Side-chain replacements in a nanobody directed at a DUF1642 domain-containing protein

The target is a DUF1642 domain-containing protein with the sequence: MRLYKLLKDLPTVKAGAIFKEKIKIDGTRVLKACESGRKHSILVREIDNFDEWFEPTDSINWNLKWNDTYWYIDYWGKVSCRNYTDAIIDRLNIDNGNTYHTEEECKEAHERKLAEVRLRKTSDFEPIFESEYGGWIVYFDHENRMLDCTKVFSCDRGEPVHYATKEDAERSIKENREDWLIYFGVKE

The starting nanobody, numbered sequentially like the target, is: QVQLQESGGGLVQPGGSLRLSCAASGRIDSDAWMSWFRQAPGKEREFVATAHRSLNFKFYADSVQGRFTVSRDNAKNTVYLQMNSLKPEDTAVYYCAIINRRGNRMIVDYWGQGTQVTVSS

Predicted structure:
């Protein structure tokens, strides 16, 4: 059985999602999402440039083995490492998504998380789930290399912060520029 | 600005077929996705099918896989949805959408006005 990791976002599916390859009786290759609740199947023959979108993987990203070294954010908020021994702290780190393959990955994830926390404090707007009142979000426009904002119709909880008005989102872009760039992983 | 106009909806008996069209006015980014969503009364809008603007890359919600086929004609700036073996649960307003990447997210840039599909005896 072959597993594949999605390398770039698809409509309705985020990069990092794991797909399982199934081969039908007639030889047709199909990728099925492994995530609970995802209802997508993709025929392999309907994927141009397959290697641009999918890479083979043996396991889901967090499969640590005995004595593997991994990096994590410790109780004091510091970047630390330890060897996996199936200890309580190892299981807690895994369960909380607090395990990284390298110090650099851990530092970057930590900086992004802190920026997200600061950005969440810039708005008290709560979108109304299951309605069209999702407010305004900030995104990075890679073509023009600038921060911008857009109105969202659905209230999916995919963004760190929703703003009540366009003006509030635009103010945040101006006042919180550094944190937005850290959050999006963009260097000037 | 891009405007999307759906057509081809109507009333059909269970087991029947319909072909929806969505014509776009204006330029569509070569990396965009030309997509179909639907919304039944009292339910949230749900994904149906999508095709990449330039690549041969398409996929479907499991509920329609094997019954629906999405296709496109780039010269006419048009995406199609061939719907076969229709069931009463396919009854909904069908919306065309253009989806682009904005930062870390896929965002619907444009929605059409919708076309009604009713599957009823």
């Amino acid at each position: 059985m072959r597993l594949y990791k999605l390398l770039k976002d698809l409509p309705t599916v985020k990069a990092g999602a794991i797909f399982k390859e199934k081969i039908k009786i007639d030889g047709t290759r199909v990728l099925k999402a492994c995530e609970s609740g995802r209802k997508h199947s993709i025929l392999v023959r309907e994927i141009d440039n397959f290697d641009e979108w999918f890479e083979p993987t043996d396991s889901i990203n967090w499969n640590l083995k005995w004595n593997d070294t991994y990096w994590y954010i410790d109780y004091w908020g510091k970047v630390s490492c330890r060897n996996y021994t199936d200890a309580i702290i190892d299981r807690l780190n895994i369960d909380n998504g607090n395990t990284y393959h390298t110090e650099e990955e851990c530092k970057e994830a930590h900086e992004r998380k802190l920026a997200e926390v600061r950005l969440r404090k810039t708005s008290d707007f709560e979108p109304i789930f299951e309605s069209e009142y999702g407010g305004w979000i900030v995104y990075f426009d890679h073509e023009n290399r600038m921060l911008d904002c857009t109105k969202v119709f659905s209230c999916d909880r995919g963004e760190p912060v929703h703003y009540a008005t366009k003006e509030d989102a635009e103010r945040s872009i101006k006042e919180n520029r550094e944190d937005w760039l850290i959050y999006f992983g963009v260097k000037e | 600005q891009v405007q999307l106009q759906e057509s081809g909806g109507g009333l059909v008996q269970p087991g029947g077929s319909l072909r929806l069209s969505c014509a776009a006015s204006g330029r569509i980014d070569s990396d965009a996705w030309m997509s179909w969503f639907r919304q039944a009364p009292g339910k949230e809008r749900e994904f149906v099918a999508t095709a990449h603007r330039s690549l041969n890359f398409k996929f479907y919600a499991d509920s329609v896989q094997g019954r629906f086929t999405v296709s496109r004609d780039n010269a006419k700036n048009t995406v199609y949805l061939q719907m076969n073996s229709l069931k009463p649960e396919d009854t909904a307003v069908y919306y065309c959408a253009i989806i682009n990447r904005r930062g870390n997210r896929m965002i619907v840039d444009y929605w059409g006005q919708g076309t009604q599909v009713t599957v009823s005896s």

All structures and outcomes described here are computed predictions, and none has been tested experimentally.

The predicted affinity conferred by H52Y with I99E trails that of the starting design, which remains the baseline. Binder His52, in CDR2, has no stable contact, while Ile99, in CDR3, rests against target Pro11. The variant cannot be placed reliably on the target. A carboxylate may be a poor partner for the nonpolar proline ring, although the larger ring at position 52 could also be responsible.

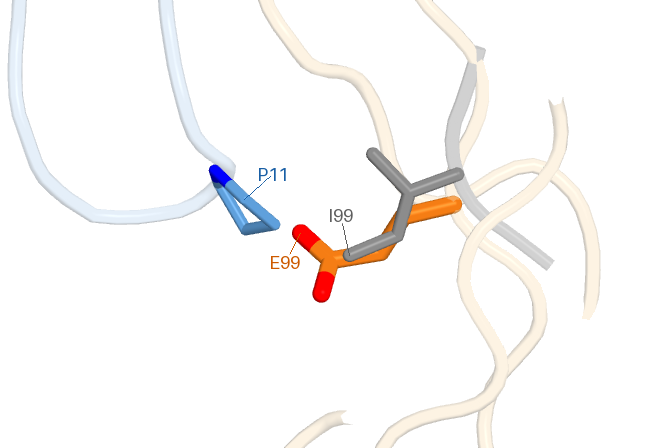
I99E is shown beside target Pro11, with the old side chain gray, the new one orange and target residues blue. Dashes in these pictures mark polar contacts in a single prediction; only those that persist from model to model count as bonds in the text.

The next variant combines F59Y and R102N, and its predicted binding is much stronger than that of the baseline. In CDR2, Tyr59 keeps the phenylalanine's contacts with target Leu10, Pro11, His40 and Ile42, and adds hydrogen bonds to the side chain and backbone of Thr12. Its hydroxyl thus appears to find polar partners at no cost in packing. In CDR3, Asn102 gives up the arginine's contact with target Tyr139, and elsewhere binder His52 now meets target Trp53. Either replacement may contribute, and both enter the baseline.

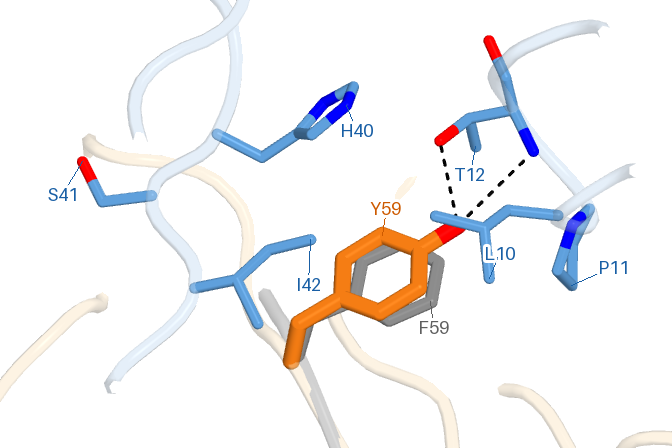
F59Y is shown among target Leu10, Pro11, Thr12, His40, Ser41 and Ile42.

Judged against this baseline, R101D with M106N is predicted to diminish binding. Arg101 forms a salt bridge with target Asp9, and Met106 lies against Asp9 and Pro11; neither new CDR3 residue holds a contact. Aspartate would bring like charge toward Asp9, and asparagine offers less nonpolar surface than methionine, so both are plausible causes. The pair is set aside.

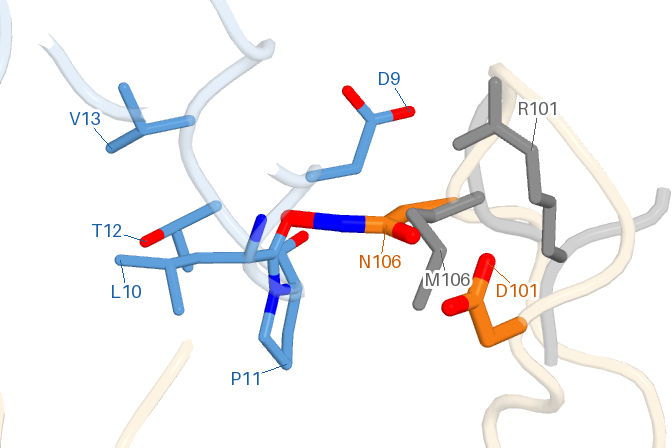
M106N and R101D are shown with target residues Asp9 through Val13.

In the presence of L55F and Y59K, modelled binding appears greatly diminished, and the baseline stands. No dependable pose emerges. In the baseline, CDR2 residue Leu55 touches target Trp53, where phenylalanine may be too bulky. Lysine at position 59 would meanwhile substitute a flexible, charged chain for the ring that lies on target Leu10, Pro11 and Ile42.

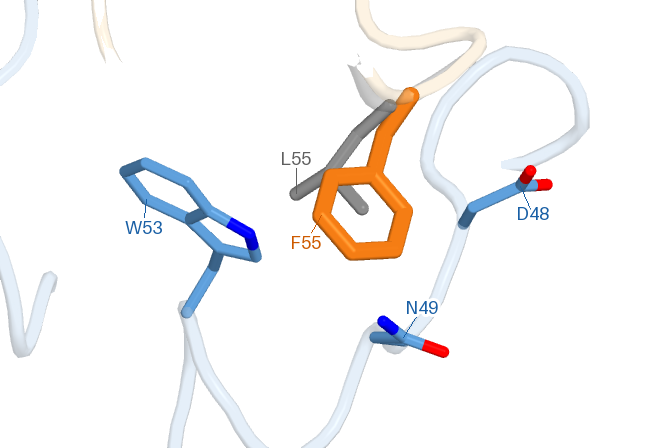
L55F is shown near target Asp48, Asn49 and Trp53, with the variant laid onto the earlier design's pose.

The affinity expected from F57L with I99L falls below that of the baseline, which is retained. In CDR2, Phe57 spans target Leu10, Ile42, Ile47 and Trp53, whereas leucine reaches only Ile47 and Trp53. Neighbouring binder Lys58 also loses its packing and backbone hydrogen bond with target Glu46. Since Leu99 still touches Pro11, incomplete filling of the hydrophobic patch at position 57 is the likelier explanation.

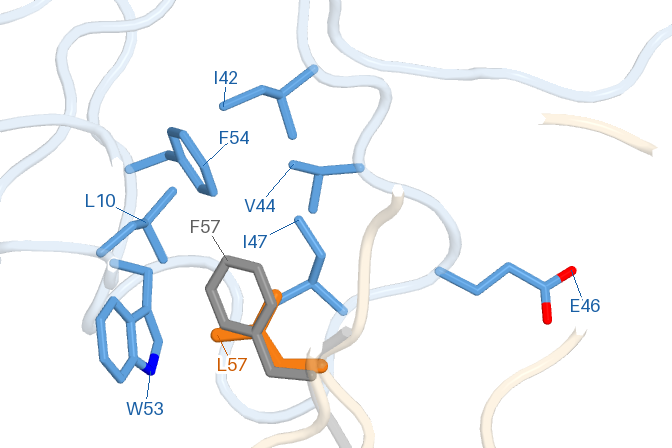
F57L is shown with target Leu10, Ile42, Ile47, Trp53 and neighbouring residues.

For the variant bearing W33K and N56G, predicted binding is far weaker than that of the baseline. It yields no trustworthy pose and is discarded. Trp33, in CDR1, covers target Leu10, Pro11 and Trp53, a broad surface that lysine is unlikely to match. Asn56, in CDR2, packs against target Asp48 and is hydrogen-bonded to it, including backbone to backbone. Glycine would remove the side chain and might loosen this loop.

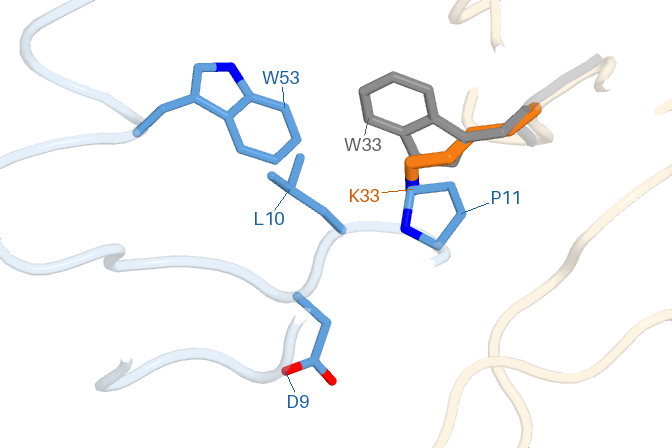
W33K is shown near target Leu10, Pro11 and Trp53, with the variant superimposed on the earlier pose.

Relative to the baseline, F57Y with N104L confers a large predicted loss of binding and is not kept. The variant's position on the target is uncertain. Phe57 sits among nonpolar target side chains, where an added hydroxyl could be crowded or lack a partner. Asn104, in CDR3, bonds to target Lys14 through its own backbone, so the effect of leucine there is harder to infer.

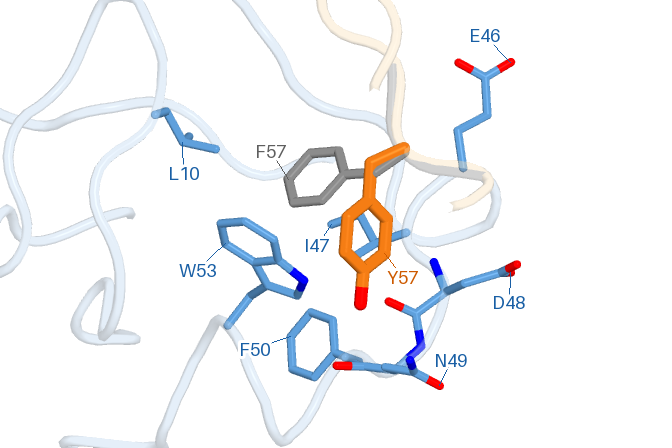
F57Y is shown near target Leu10, Ile47, Phe50 and Trp53, with the variant superimposed on the earlier pose.

With L55D and Y59Q present, computed binding appears sharply reduced, leaving the baseline unchanged. No reliable pose is available to show new contacts. Aspartate would put a charge where Leu55 meets the ring of target Trp53. Glutamine can form hydrogen bonds, but it lacks the flat face that Tyr59 presents to target Leu10 and Pro11.

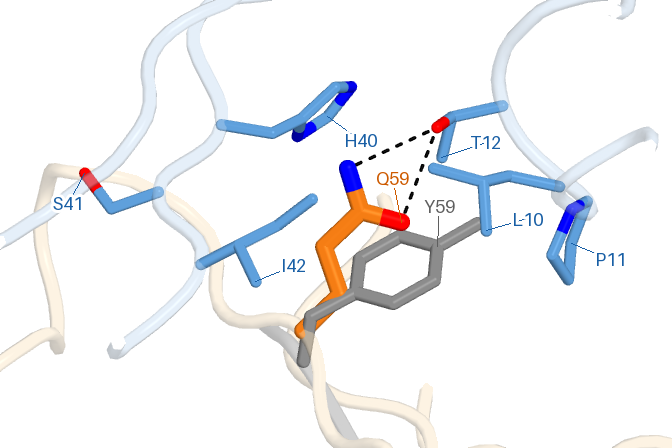
Y59Q is shown with target Leu10, Pro11, Thr12, His40, Ser41 and Ile42.

The predicted affinity conferred by Y59F with R105H trails that of the baseline. Phe59 still lies on target Leu10, Pro11 and Ile42, but loses His40 and the hydrogen bonds to Thr12. In CDR3, His105 exchanges the arginine's glancing contact with target Asp9 for a hydrogen bond to Lys14. The result is consistent with a useful hydroxyl at position 59, and neither replacement is adopted.

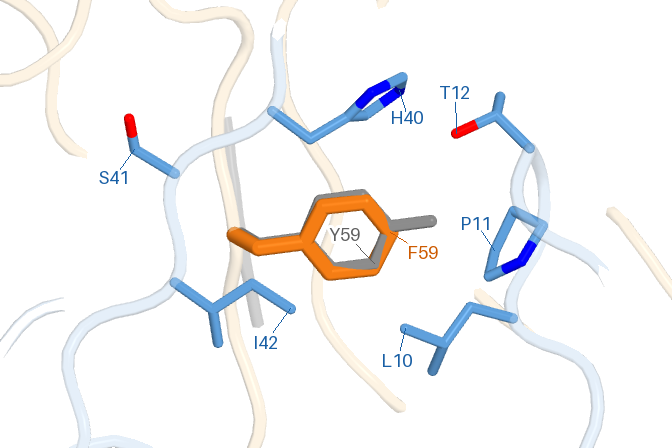
Y59F is shown beside target Thr12 and the surrounding Leu10, Pro11, His40 and Ile42.

When K58R is combined with Y59Q, modelled binding is much weaker than that of the baseline, which stays in place. Arg58 still touches target Glu46, but the backbone hydrogen bond is gone. Gln59 bonds to target His40 and touches Ile42 while relinquishing Leu10, Pro11 and Thr12. Binder Phe47 and Tyr60 gain contacts with target His40 and Ser41, respectively, but these apparently cannot compensate.

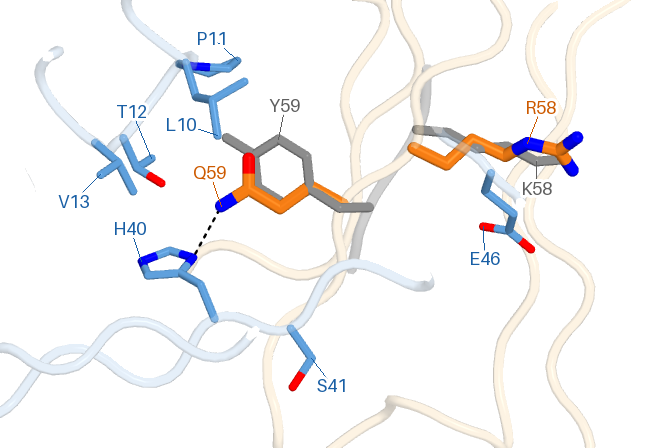
Y59Q and K58R are shown with target Leu10, Pro11, Thr12, His40 and Glu46.

Judged against the baseline, L55I with N56Y is predicted to improve binding. Ile55 preserves the leucine's contact with target Trp53. Tyr56 keeps the packing and backbone pairing with target Asp48 and, although it loses another hydrogen bond there, now packs against Glu46 and hydrogen-bonds to it. The longer side chain plausibly helps by bridging these acidic residues, though its effect is not separated from that of Ile55. This variant becomes the baseline.

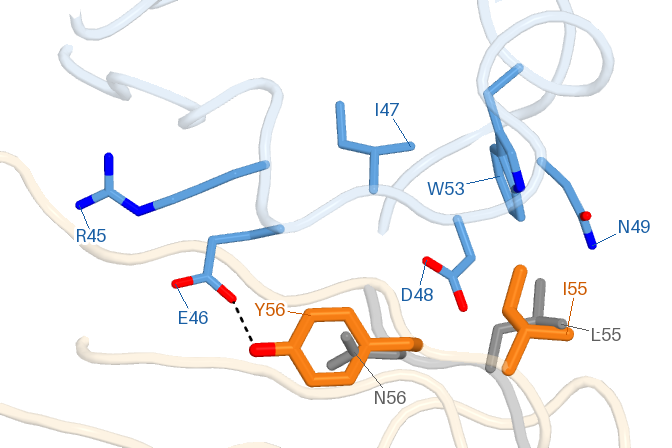
N56Y and L55I are shown with target residues Arg45 through Asn49 and Trp53.

In the presence of D29L and V108L, predicted binding appears essentially unaffected. Neither position 29 in CDR1 nor position 108 in CDR3 has a lasting target contact before or after replacement, so the added nonpolar surface has no evident partner. The salt bridge between binder Arg101 and target Asp9 disappears without an apparent penalty. The baseline is unchanged.

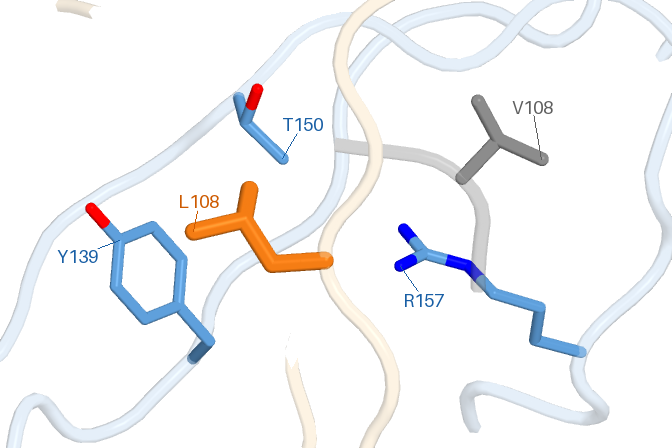
V108L is shown with target Tyr139, Thr150 and Arg157, the old binder being laid onto the new pose.

The affinity computed for N102R with M106P falls far short of that of the baseline, and the pair is dropped. Position 102 makes no stable contact as either residue, and Pro106 touches target Asp9, Leu10 and Pro11 just as methionine does. The contacts therefore do not explain the loss.

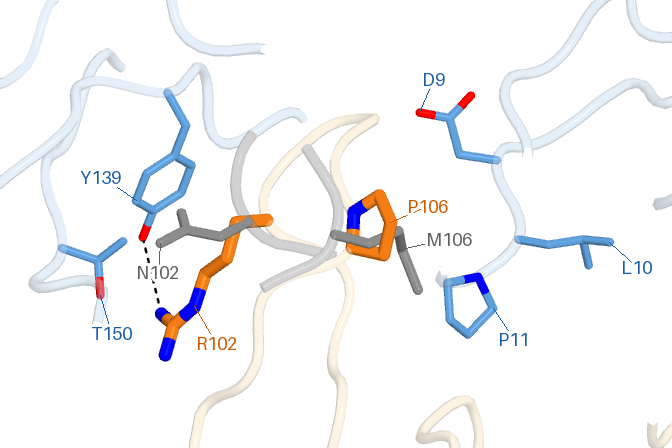
M106P and N102R are shown with target Asp9, Leu10, Pro11, Tyr139 and Thr150, the old binder being laid onto the new pose.

The following variant carries Y56N and Y59F, and its predicted binding is far weaker than that of the baseline. These reversions preserve the backbone pairing with target Asp48 and the ring packing at position 59, but remove the hydrogen bonds to Glu46 and Thr12. New contacts from binder Tyr60 and Gln65 to target Ser41 do not make up the difference. The tyrosines appear valuable at least as a pair, and both stay.

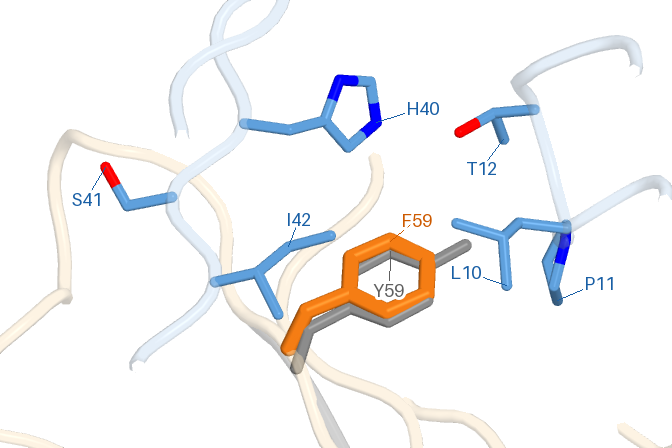
Y59F is shown with target Leu10 through Thr12 and His40 through Ile42.

Compared with the baseline, H52R with F57L confers greatly diminished binding in the prediction and is not retained. Arg52 maintains the histidine's contact with target Trp53, and binder Lys58 gains a salt bridge to Glu46. Leu57, however, keeps only target Ile47 and Trp53, losing Leu10, Ile42 and Phe54. This repeats the earlier pattern with leucine and suggests that the patch needs the full phenyl ring, although arginine may add to the loss.

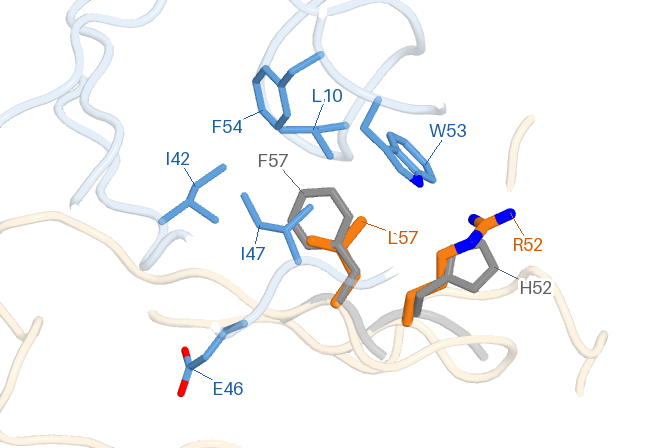
F57L and H52R are shown with target Leu10, Ile42, Glu46, Ile47, Trp53 and Phe54.

With M106P and V108L together, modelled binding appears enhanced, and both join the baseline. Pro106 loses the methionine's contacts with target Asp9, Leu10 and Pro11, while Leu108, like valine, has none. Binder Arg101 now packs against Asp9 without a salt bridge. These contacts do not account for the gain, which might reflect a change in CDR3 shape. The earlier loss with proline may thus have come from the accompanying Arg102, or from their combination.

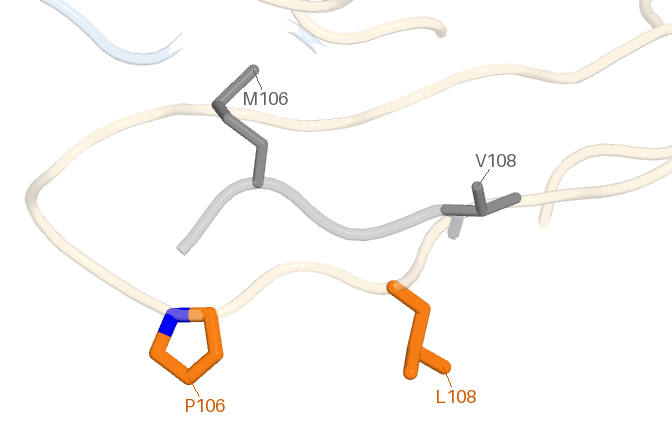
M106P and V108L are shown with the old binder laid onto the new pose and no target residue close enough to draw.

The predicted affinity conferred by W33D with T50L lies far below that of the baseline, which is kept. No credible pose results. Aspartate, like lysine before it, would replace the indole covering target Leu10, Pro11 and Trp53 with a charged group. Thr50, in CDR2, also touches Pro11, and a larger leucine might crowd that site.

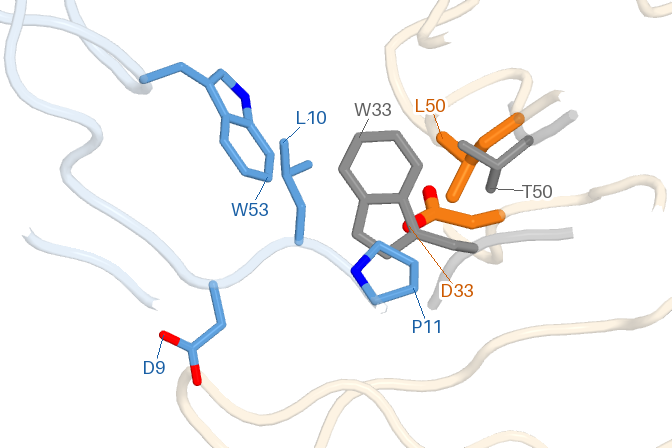
W33D and T50L are shown with target Asp9, Leu10, Pro11 and Trp53.

For the variant combining Y56I and R101Y, expected binding is weaker than that of the baseline, so neither is carried forward. Ile56 preserves the packing and backbone bond with target Asp48 but no longer reaches Glu46. Tyr101 rests against target Asp9, as arginine does. Losing Glu46 is the more visible explanation, although the removal of positive charge near Asp9 may also matter.

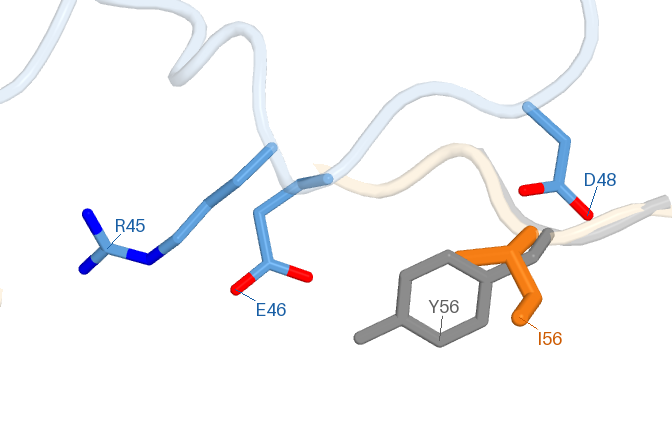
Y56I is shown with target Arg45, Glu46 and Asp48.

The best design overall therefore carries L55I, N56Y, F59Y, R102N, M106P and V108L. It is predicted to bind much more strongly than the starting nanobody, with moderate confidence in the modelled interface. Its sequence is: QVQLQESGGGLVQPGGSLRLSCAASGRIDSDAWMSWFRQAPGKEREFVATAHRSIYFKYYADSVQGRFTVSRDNAKNTVYLQMNSLKPEDTAVYYCAIINRNGNRPILDYWGQGTQVTVSS

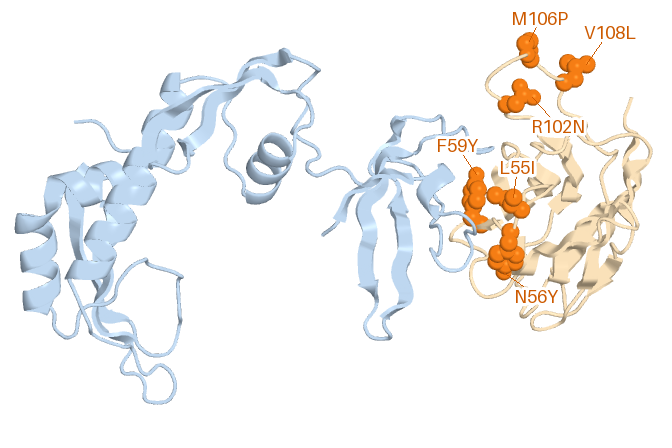
The final complex is shown with the target pale blue, the binder pale orange and the side chains that differ from the start as orange spheres.

The predictions favor a binder that covers the target's nonpolar surface around Leu10, Pro11, Ile42, Ile47 and Trp53 with aromatic side chains, chiefly tryptophan at position 33 and phenylalanine at 57. At the polar margins they favor tyrosines, with Tyr59 reaching target Thr12 and Tyr56 reaching Glu46, while the binder backbone at 56 and 58 pairs with Asp48 and Glu46. Aliphatic side chains suit position 55, against target Trp53, and position 99, against Pro11. Framework residues Phe47 and Asp62 extend the interface, the former to target Thr12 and His40 and the latter to Lys32 and Lys39 through Ser41, although neither is varied. In CDR3, the favored combination is Arg101 beside target Asp9 with Asn102, Pro106 and Leu108, for reasons the contacts largely leave open.

The predictions disfavor charged residues at binder positions 33, 55 and 99, leucine or tyrosine at 57, loss of the ring or hydroxyl at 59, and a return to arginine at 102. Because every variant contains paired replacements, these preferences remain inferences, best supported where the same pattern recurs with different partners.